# Nanobody mutations at the interface with a PIN domain-containing protein

The target was a PIN domain-containing protein from Gammaproteobacteria.

Target sequence: MIHFDTNALIALPHWARAGHPLVKRVVQGEAAAVCAAVWYEYLLGPLADGESELAHAFLSGRVEPMLEEDAVLGAELFNAAGRRRTLRTDALIAAAAIRAGADFVTLNVTDFQPFVVHGLRLVPASLA

Starting nanobody, numbered sequentially along the chain: QVQLVETGGGLVQAGGSLRLSCAASGRTHGLLIMAWFRQAPGTEREFVALIFIDGTTDYADSVKGRFVISRDNDKNMAYLQMNSLKSEDTAIYYCGASPSDSGGTDREESDYAYWGQGTQVTVSS

Backbone model:
Amino acid sequence: MIHFDTNALIALPHWARAGHPLVKRVVQGEAAAVCAAVWYEYLLGPLADGESELAHAFLSGRVEPMLEEDAVLGAELFNAAGRRRTLRTDALIAAAAIRAGADFVTLNVTDFQPFVVHGLRLVPASLA
Amino acid sequence: QVQLVETGGGLVQAGGSLRLSCAASGRTHGLLIMAWFRQAPGTEREFVALIFIDGTTDYADSVKGRFVISRDNDKNMAYLQMNSLKSEDTAIYYCGASPSDSGGTDREESDYAYWGQGTQVTVSS
Repeated sequence: MIHFDTNALIALPHWARAGHPLVKRVVQGEAAAVCAAVWYEYLLGPLADGESELAHAFLSGRVEPMLEEDAVLGAELFNAAGRRRTLRTDALIAAAAIRAGADFVTLNVTDFQPFVVHGLRLVPASLA
Repeated sequence: QVQLVETGGGLVQAGGSLRLSCAASGRTHGLLIMAWFRQAPGTEREFVALIFIDGTTDYADSVKGRFVISRDNDKNMAYLQMNSLKSEDTAIYYCGASPSDSGGTDREESDYAYWGQGTQVTVSS
């Protein structure tokens, strides 16, 4: 299972054309998803015509709901990381990825690094 | 919905350096590509450099090894470090941005949805 952050979801068309290893994993049958908070941020755009439909198809429609337990863990993550305002949404996104047991892909590794000690599995976004 | 503002232009001696900045404001979450183009009087805009959201770059042959594009996604900024400047680098420099790639090289003016108003760079001999 791979969960994508918003900026990684935006990069997908470029990664698909470049033969990115994470795109290959999904094409070979590994599940890809986003949480609803990521999907919301992605849809704020700007987006080109048809881009959201292609992203949705790549995910096989896996837009995971936010649950009460995500709020609980997300708050714990936020408080443990020093209560920085810029991490409020990131902590919720991380909580959803931890609940899913997913490999998490983001271009903003610095902001998500504090959550690794709490179970977030960060994977490289760089092209191999 | 996206506004781009270039800064950092000016007069510089040949062989000198200059750093341009492009600030994006508005709905900036979807900017897959940011780029620099330039236009000298009586010419069309020409591609200078681009950078994808993941840091992948491409350059026009005329600037390779002299110019470096970078971006800061948290600040919604792109930068163009211009070194070893030549008189032929004199132009208005424009920042461009796009929410998607073109399916081609992304080096054409028509590949970009948003543009700044430009900043003048003048290289004196």

All structures and binding effects were predicted from computer models of the interface, and none was measured.

## CDR2 and CDR3 around target His14, Trp15 and Pro46

The first variant combined F52I and P99F. Binder Phe52 had packed against target His14, and binder Pro99 against target Pro46 and Leu47. Predicted affinity fell sharply, and the starting sequence remained the working design. No reliable bound structure emerged, so lost aromatic packing at 52 could not be distinguished from crowding at 99.

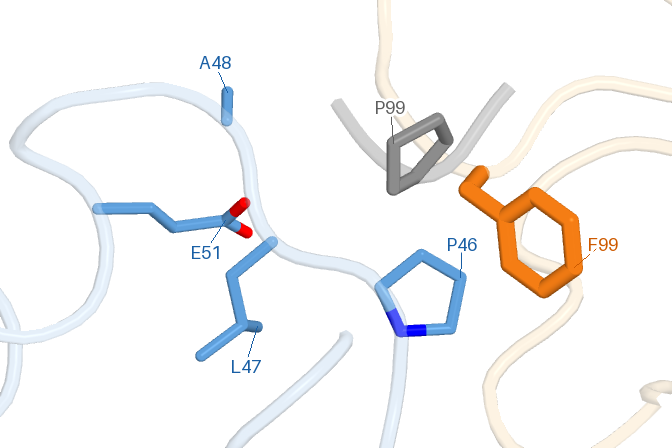
P99F near target Pro46, Leu47, Ala48 and Glu51, with the old side chain gray, the new one orange and target residues blue. The close-ups each come from a single predicted structure, whose polar contacts are dashed; the text counts only contacts that most of the models share.

G30S was paired with D54M. Gly30 of CDR1 had only grazed target Ile10, Gly45 and Pro46, while Asp54 of CDR2 hydrogen-bonded to target Trp15 and packed against Trp15 and Leu107. The calculation strongly disfavored the pair and could not place the nanobody with confidence. Methionine cannot match aspartate as a hydrogen-bond acceptor, although the serine may also have contributed.

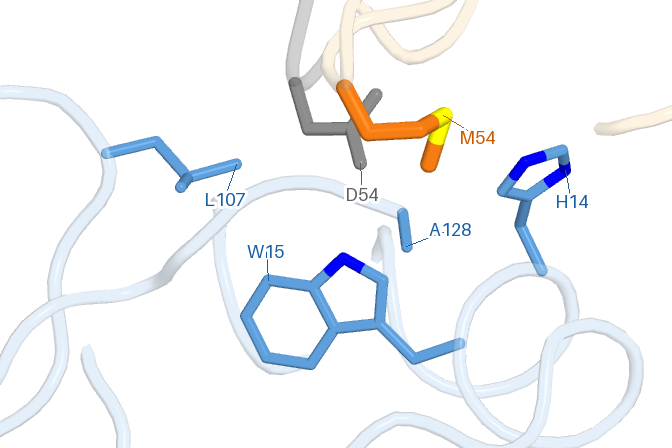
D54M beside target His14, Trp15 and Leu107.

I53L altered a CDR2 side chain nestled against target Asn7, Ala11 and Leu107. Predicted binding was greatly reduced, and the binding mode became uncertain. Because leucine and isoleucine are equal in size and both hydrophobic, the site probably depended on isoleucine's β-branched shape.

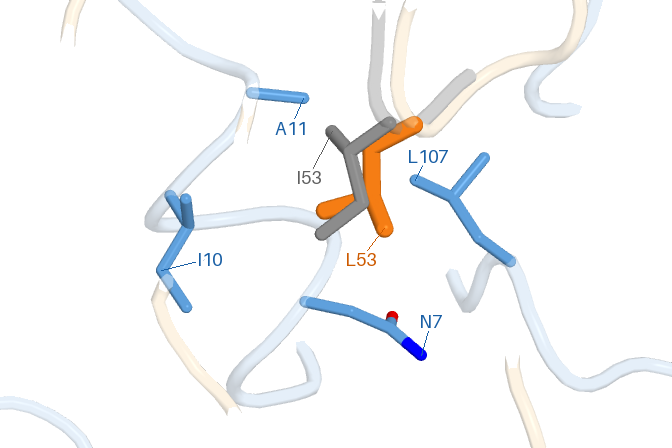
I53L among target Asn7, Ile10, Ala11 and Leu107.

The next variant carried D54L, at the residue bonded to target Trp15, and Y114L, at a CDR3 tyrosine resting on target Pro46. It was predicted to be highly deleterious and yielded no dependable model. The loss of either the hydrogen bond or the favorable contact between aromatic ring and proline could have been responsible.

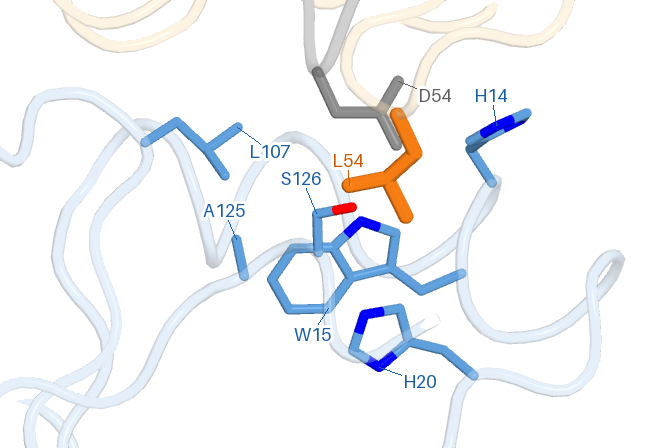
D54L near target His14, Trp15 and Leu107.

## CDR1 and the loops around target Trp15 and Arg17

R27I and G104P were introduced together. Arg27 of CDR1 had hydrogen-bonded to the backbone of target Leu44, and the backbone of Gly104 in CDR3 to target Arg17. Predicted affinity rose, and this variant became the working design.

Ile27 packed on target Pro46, and Pro104 kept the backbone bond to Arg17. Binder Leu31 also moved onto Pro46 as Pro99 left it, while binder Thr28 packed on target Leu44 and bonded to the Gly45 backbone. Better nonpolar coverage of the target loop or a stiffer CDR3 could explain the gain, but neither mutation was tested alone.

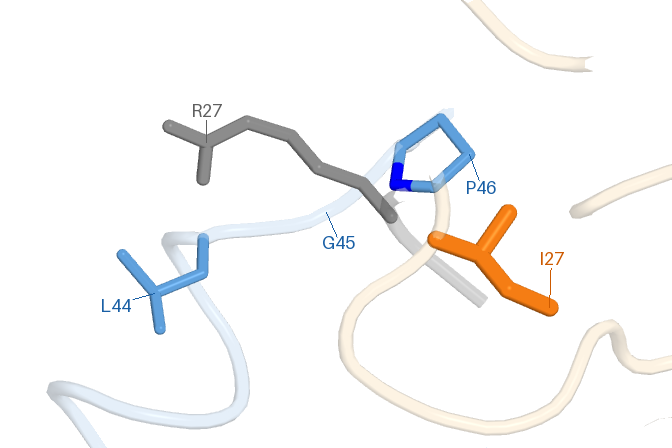
R27I beside target Leu44, Gly45 and Pro46.

H29V replaced a CDR1 histidine that lay against target Thr6 and Glu41. The mutation was expected to reduce affinity severely, and the resulting complex was poorly defined. Valine was probably too short and too nonpolar to suit these polar neighbors.

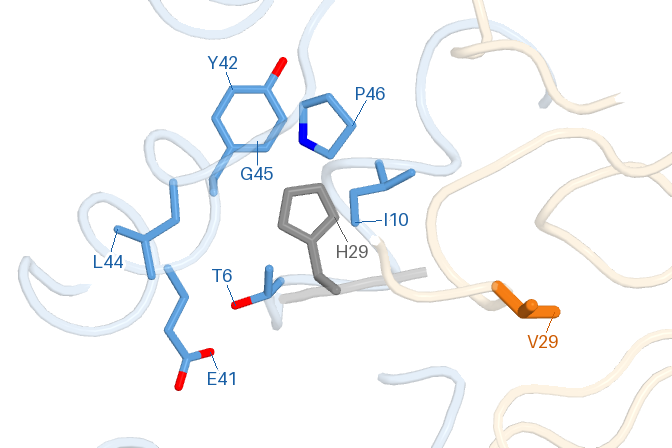
H29V, laid onto the earlier design's pose, near target Thr6, Ile10 and Glu41.

D54N was combined with G103Y. Asp54 still bonded to target Trp15, and the backbone of binder Gly103 bonded to target Arg17. Predicted binding was much weaker, with no well-supported orientation on the target. Asparagine keeps aspartate's shape but is a weaker acceptor, and tyrosine may have distorted a turn that needed glycine. The two effects could not be separated.

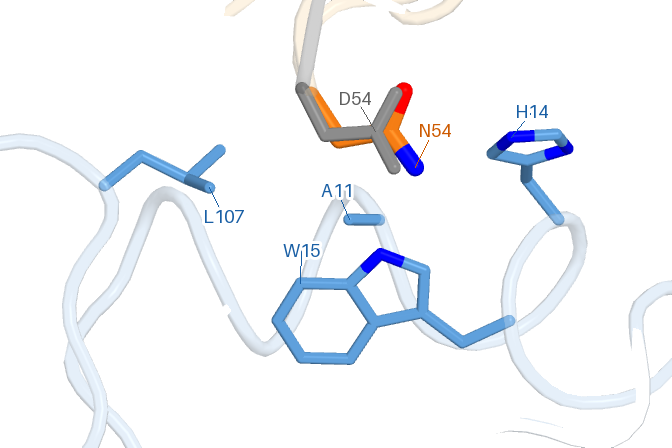
D54N, laid onto the earlier design's pose, near target Ala11, His14, Trp15 and Leu107.

D101N changed a CDR3 aspartate that packed against target Arg17 and formed a salt bridge with it. The calculation favored this mutation, which was carried into the working design alongside R27I and G104P.

Asn101 stayed against Arg17, packed on target Pro13 and hydrogen-bonded to the Pro13 backbone. Elsewhere, binder His29 gained a hydrogen bond to target Glu41 and binder Leu32 reached target His14, while Thr28 lost its bond to Gly45. The salt bridge was apparently dispensable, perhaps because a neutral side chain is easier to bury against this helix.

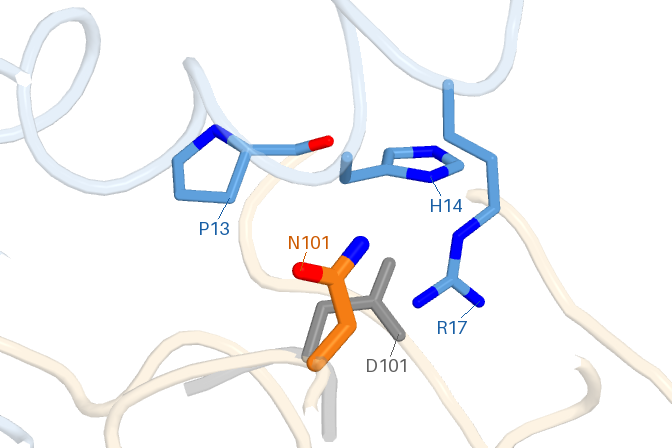
D101N beside target Pro13, His14 and Arg17.

## The target helix from Pro13 to Arg17 and its flanks

F52R exchanged the binder ring lying on target His14 for a charged side chain. Predicted affinity dropped steeply. Arg52 still touched His14, but binder Leu32 no longer did, and binder His29 shifted from target Glu41 toward Ile10 and the Gly45 backbone. A flexible cation was probably a poor substitute for a flat aromatic surface.

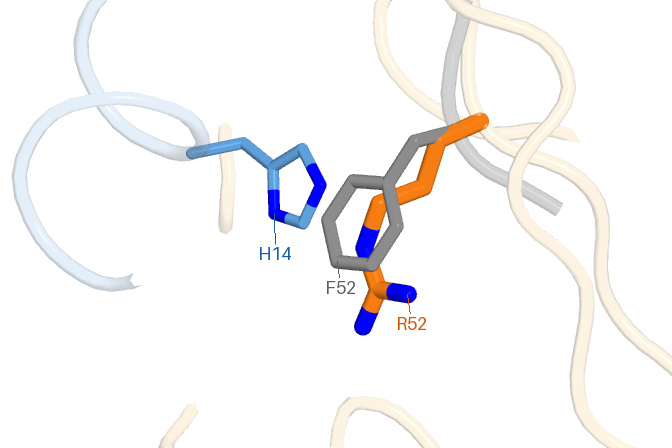
F52R against target His14.

L31V shortened the CDR1 leucine on target Pro46, and the accompanying N101D restored aspartate at the residue contacting target Pro13 and Arg17. Predicted binding was essentially unchanged, and the pair was not retained. Val31 left Pro46 and only brushed target Ile10. Asp101 regained the Arg17 salt bridge and added a backbone hydrogen bond, while the His29 bond to Glu41 and the Leu32 contact with His14 disappeared. Since aspartate had earlier been disfavored relative to asparagine, valine may have compensated, though the contacts did not show how.

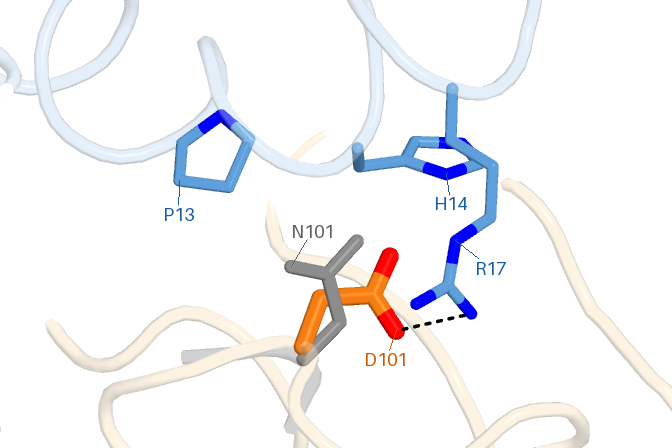
N101D beside target Pro13, His14 and Arg17.

D54I altered only the binder aspartate that contacted target Trp15 and Leu107. It was predicted to be strongly deleterious, and no trustworthy complex was obtained. This isolated mutation, consistent with the methionine, leucine and asparagine variants, suggested that the carboxylate's bond to Trp15 mattered more than added hydrophobic surface.

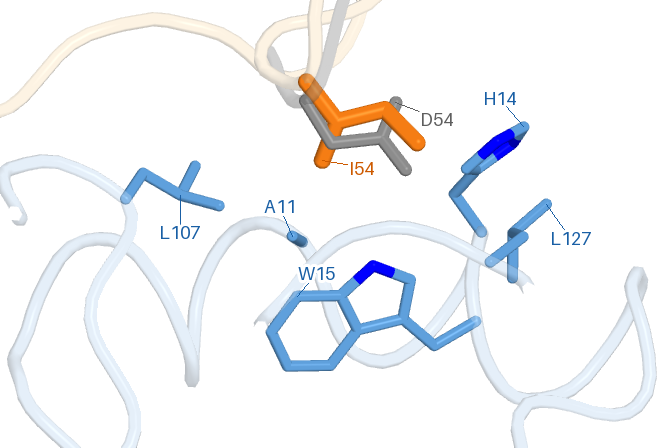
D54I near target His14, Trp15 and Leu107.

S102K changed a CDR3 serine that had no persistent contact with the target. The calculation found it roughly neutral, and serine was kept. Lys102 likewise found no steady partner, probably remaining in solvent. The Leu32 contact with target His14 and the Asn101 bond to target Pro13 were both lost without evident cost.

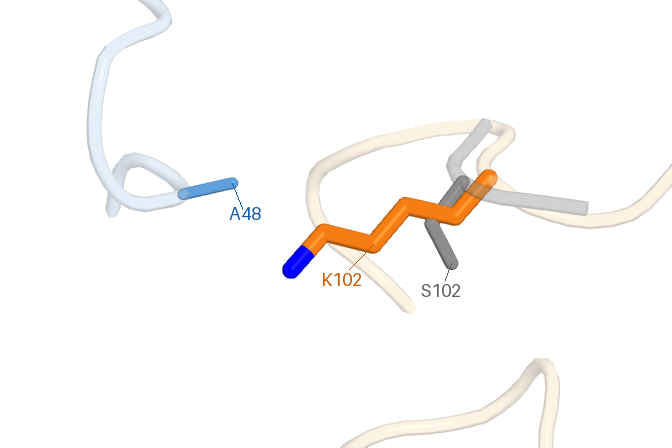
S102K with target Ala48.

T56Y enlarged a CDR2 threonine that both packed on and hydrogen-bonded to target His14. Predicted binding was reduced. Tyr56 kept the packing but not the bond, and binder Asp54 stopped packing on target Trp15. The Leu32 contact with His14 and the Asn101 bond to Pro13 also disappeared. Tyrosine probably carried its hydroxyl too far out to replace that of threonine.

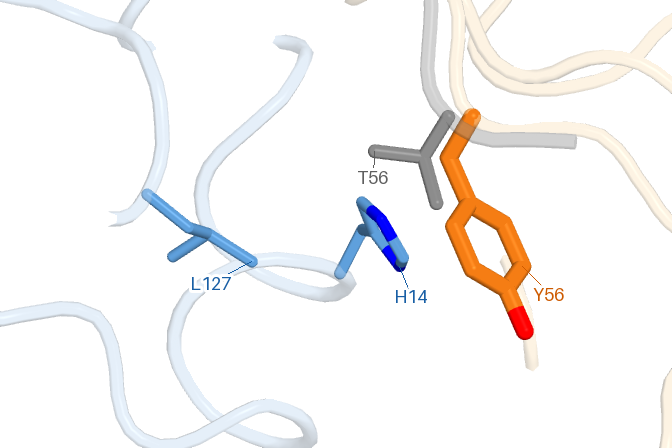
T56Y near target His14 and Leu127.

## CDR3 at target Arg17 and Pro46

N101Q lengthened the binder amide beside target Pro13 and Arg17, and Y114I in the same variant removed the ring on target Pro46. Together they were expected to reduce affinity substantially. Gln101 stayed against Arg17 but moved its packing and hydrogen bond from Pro13 to His14, and Ile114 made no lasting contact. Binder Ile27 also left Pro46, His29 lost its bond to Glu41, and Leu32 left target Ala11. Uncovering Pro46 was a plausible cause, in line with the Y114L variant, but neither Tyr114 mutation was isolated.

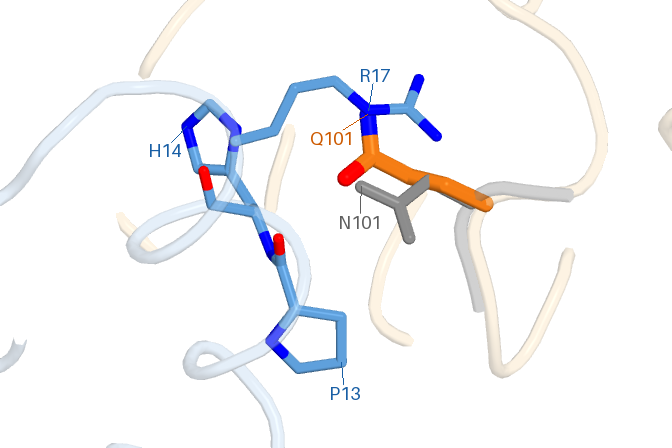
N101Q beside target Pro13, His14 and Arg17.

N101T placed a shorter polar side chain at the same binder position between target Pro13 and Arg17. The effect was predicted to be about neutral, so asparagine stayed. Thr101 packed only on Arg17, binder His29 traded target Glu41 for Ile10 and backbone bonds to Tyr42 and Gly45, and binder Asp54 lost its packing on Trp15. The Pro13 hydrogen bond therefore seemed inessential, and a small neutral polar residue may have been sufficient.

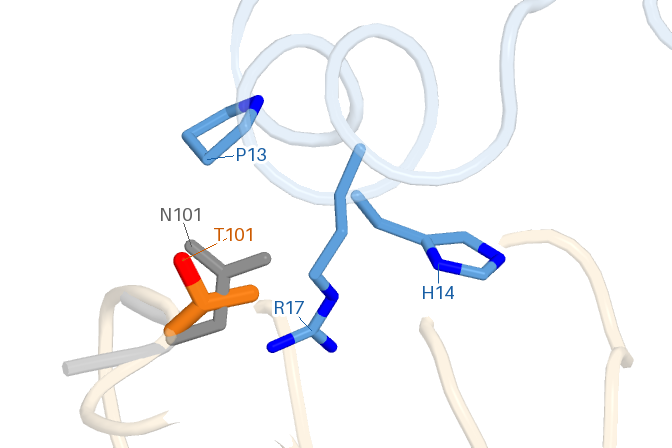
N101T beside target Pro13, His14 and Arg17.

## The complete interface

The best design carried R27I, D101N and G104P. Its interface was modelled with confidence, and its predicted binding was greatly improved over the start.

Final sequence: QVQLVETGGGLVQAGGSLRLSCAASGITHGLLIMAWFRQAPGTEREFVALIFIDGTTDYADSVKGRFVISRDNDKNMAYLQMNSLKSEDTAIYYCGASPSNSGPTDREESDYAYWGQGTQVTVSS

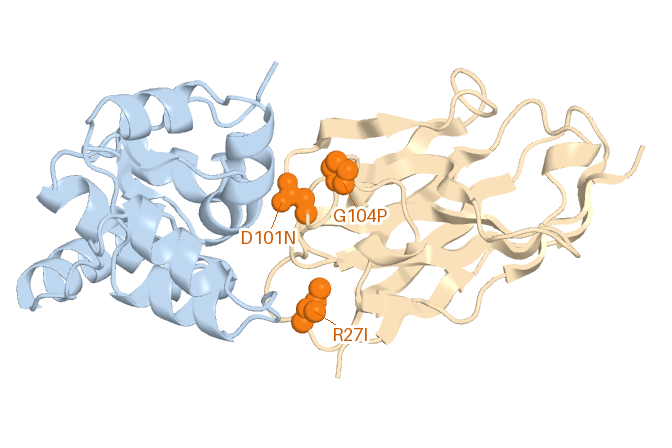
The final complex, with the target pale blue, the binder pale orange and the side chains that differ from the start as orange spheres.

The predictions favored a closely fitted CDR2: aromatic Phe52 and small, hydroxyl-bearing Thr56 on target His14, β-branched Ile53 against target Asn7, Ile10, Ala11 and Leu107, and the Asp54 carboxylate at target Trp15. They also favored polar His29 near target Thr6 and Glu41. Target Pro46 was covered by binder Val2, Ile27, Leu31 and Tyr114, suggesting a preference for nonpolar and aromatic groups, although these were not tested individually.

Beside target Arg17, the calculation favored a small neutral residue, asparagine or threonine, at binder position 101. In the final model, binder Asp106 supplied a salt bridge to Arg17 and Gly103 a backbone hydrogen bond. Position 102 tolerated lysine. The predictions argued against charge at 52, altered branching at 53, replacement of Asp54, bulk at 56 and a short hydrophobe at 29, and less certainly against removing the ring at 114.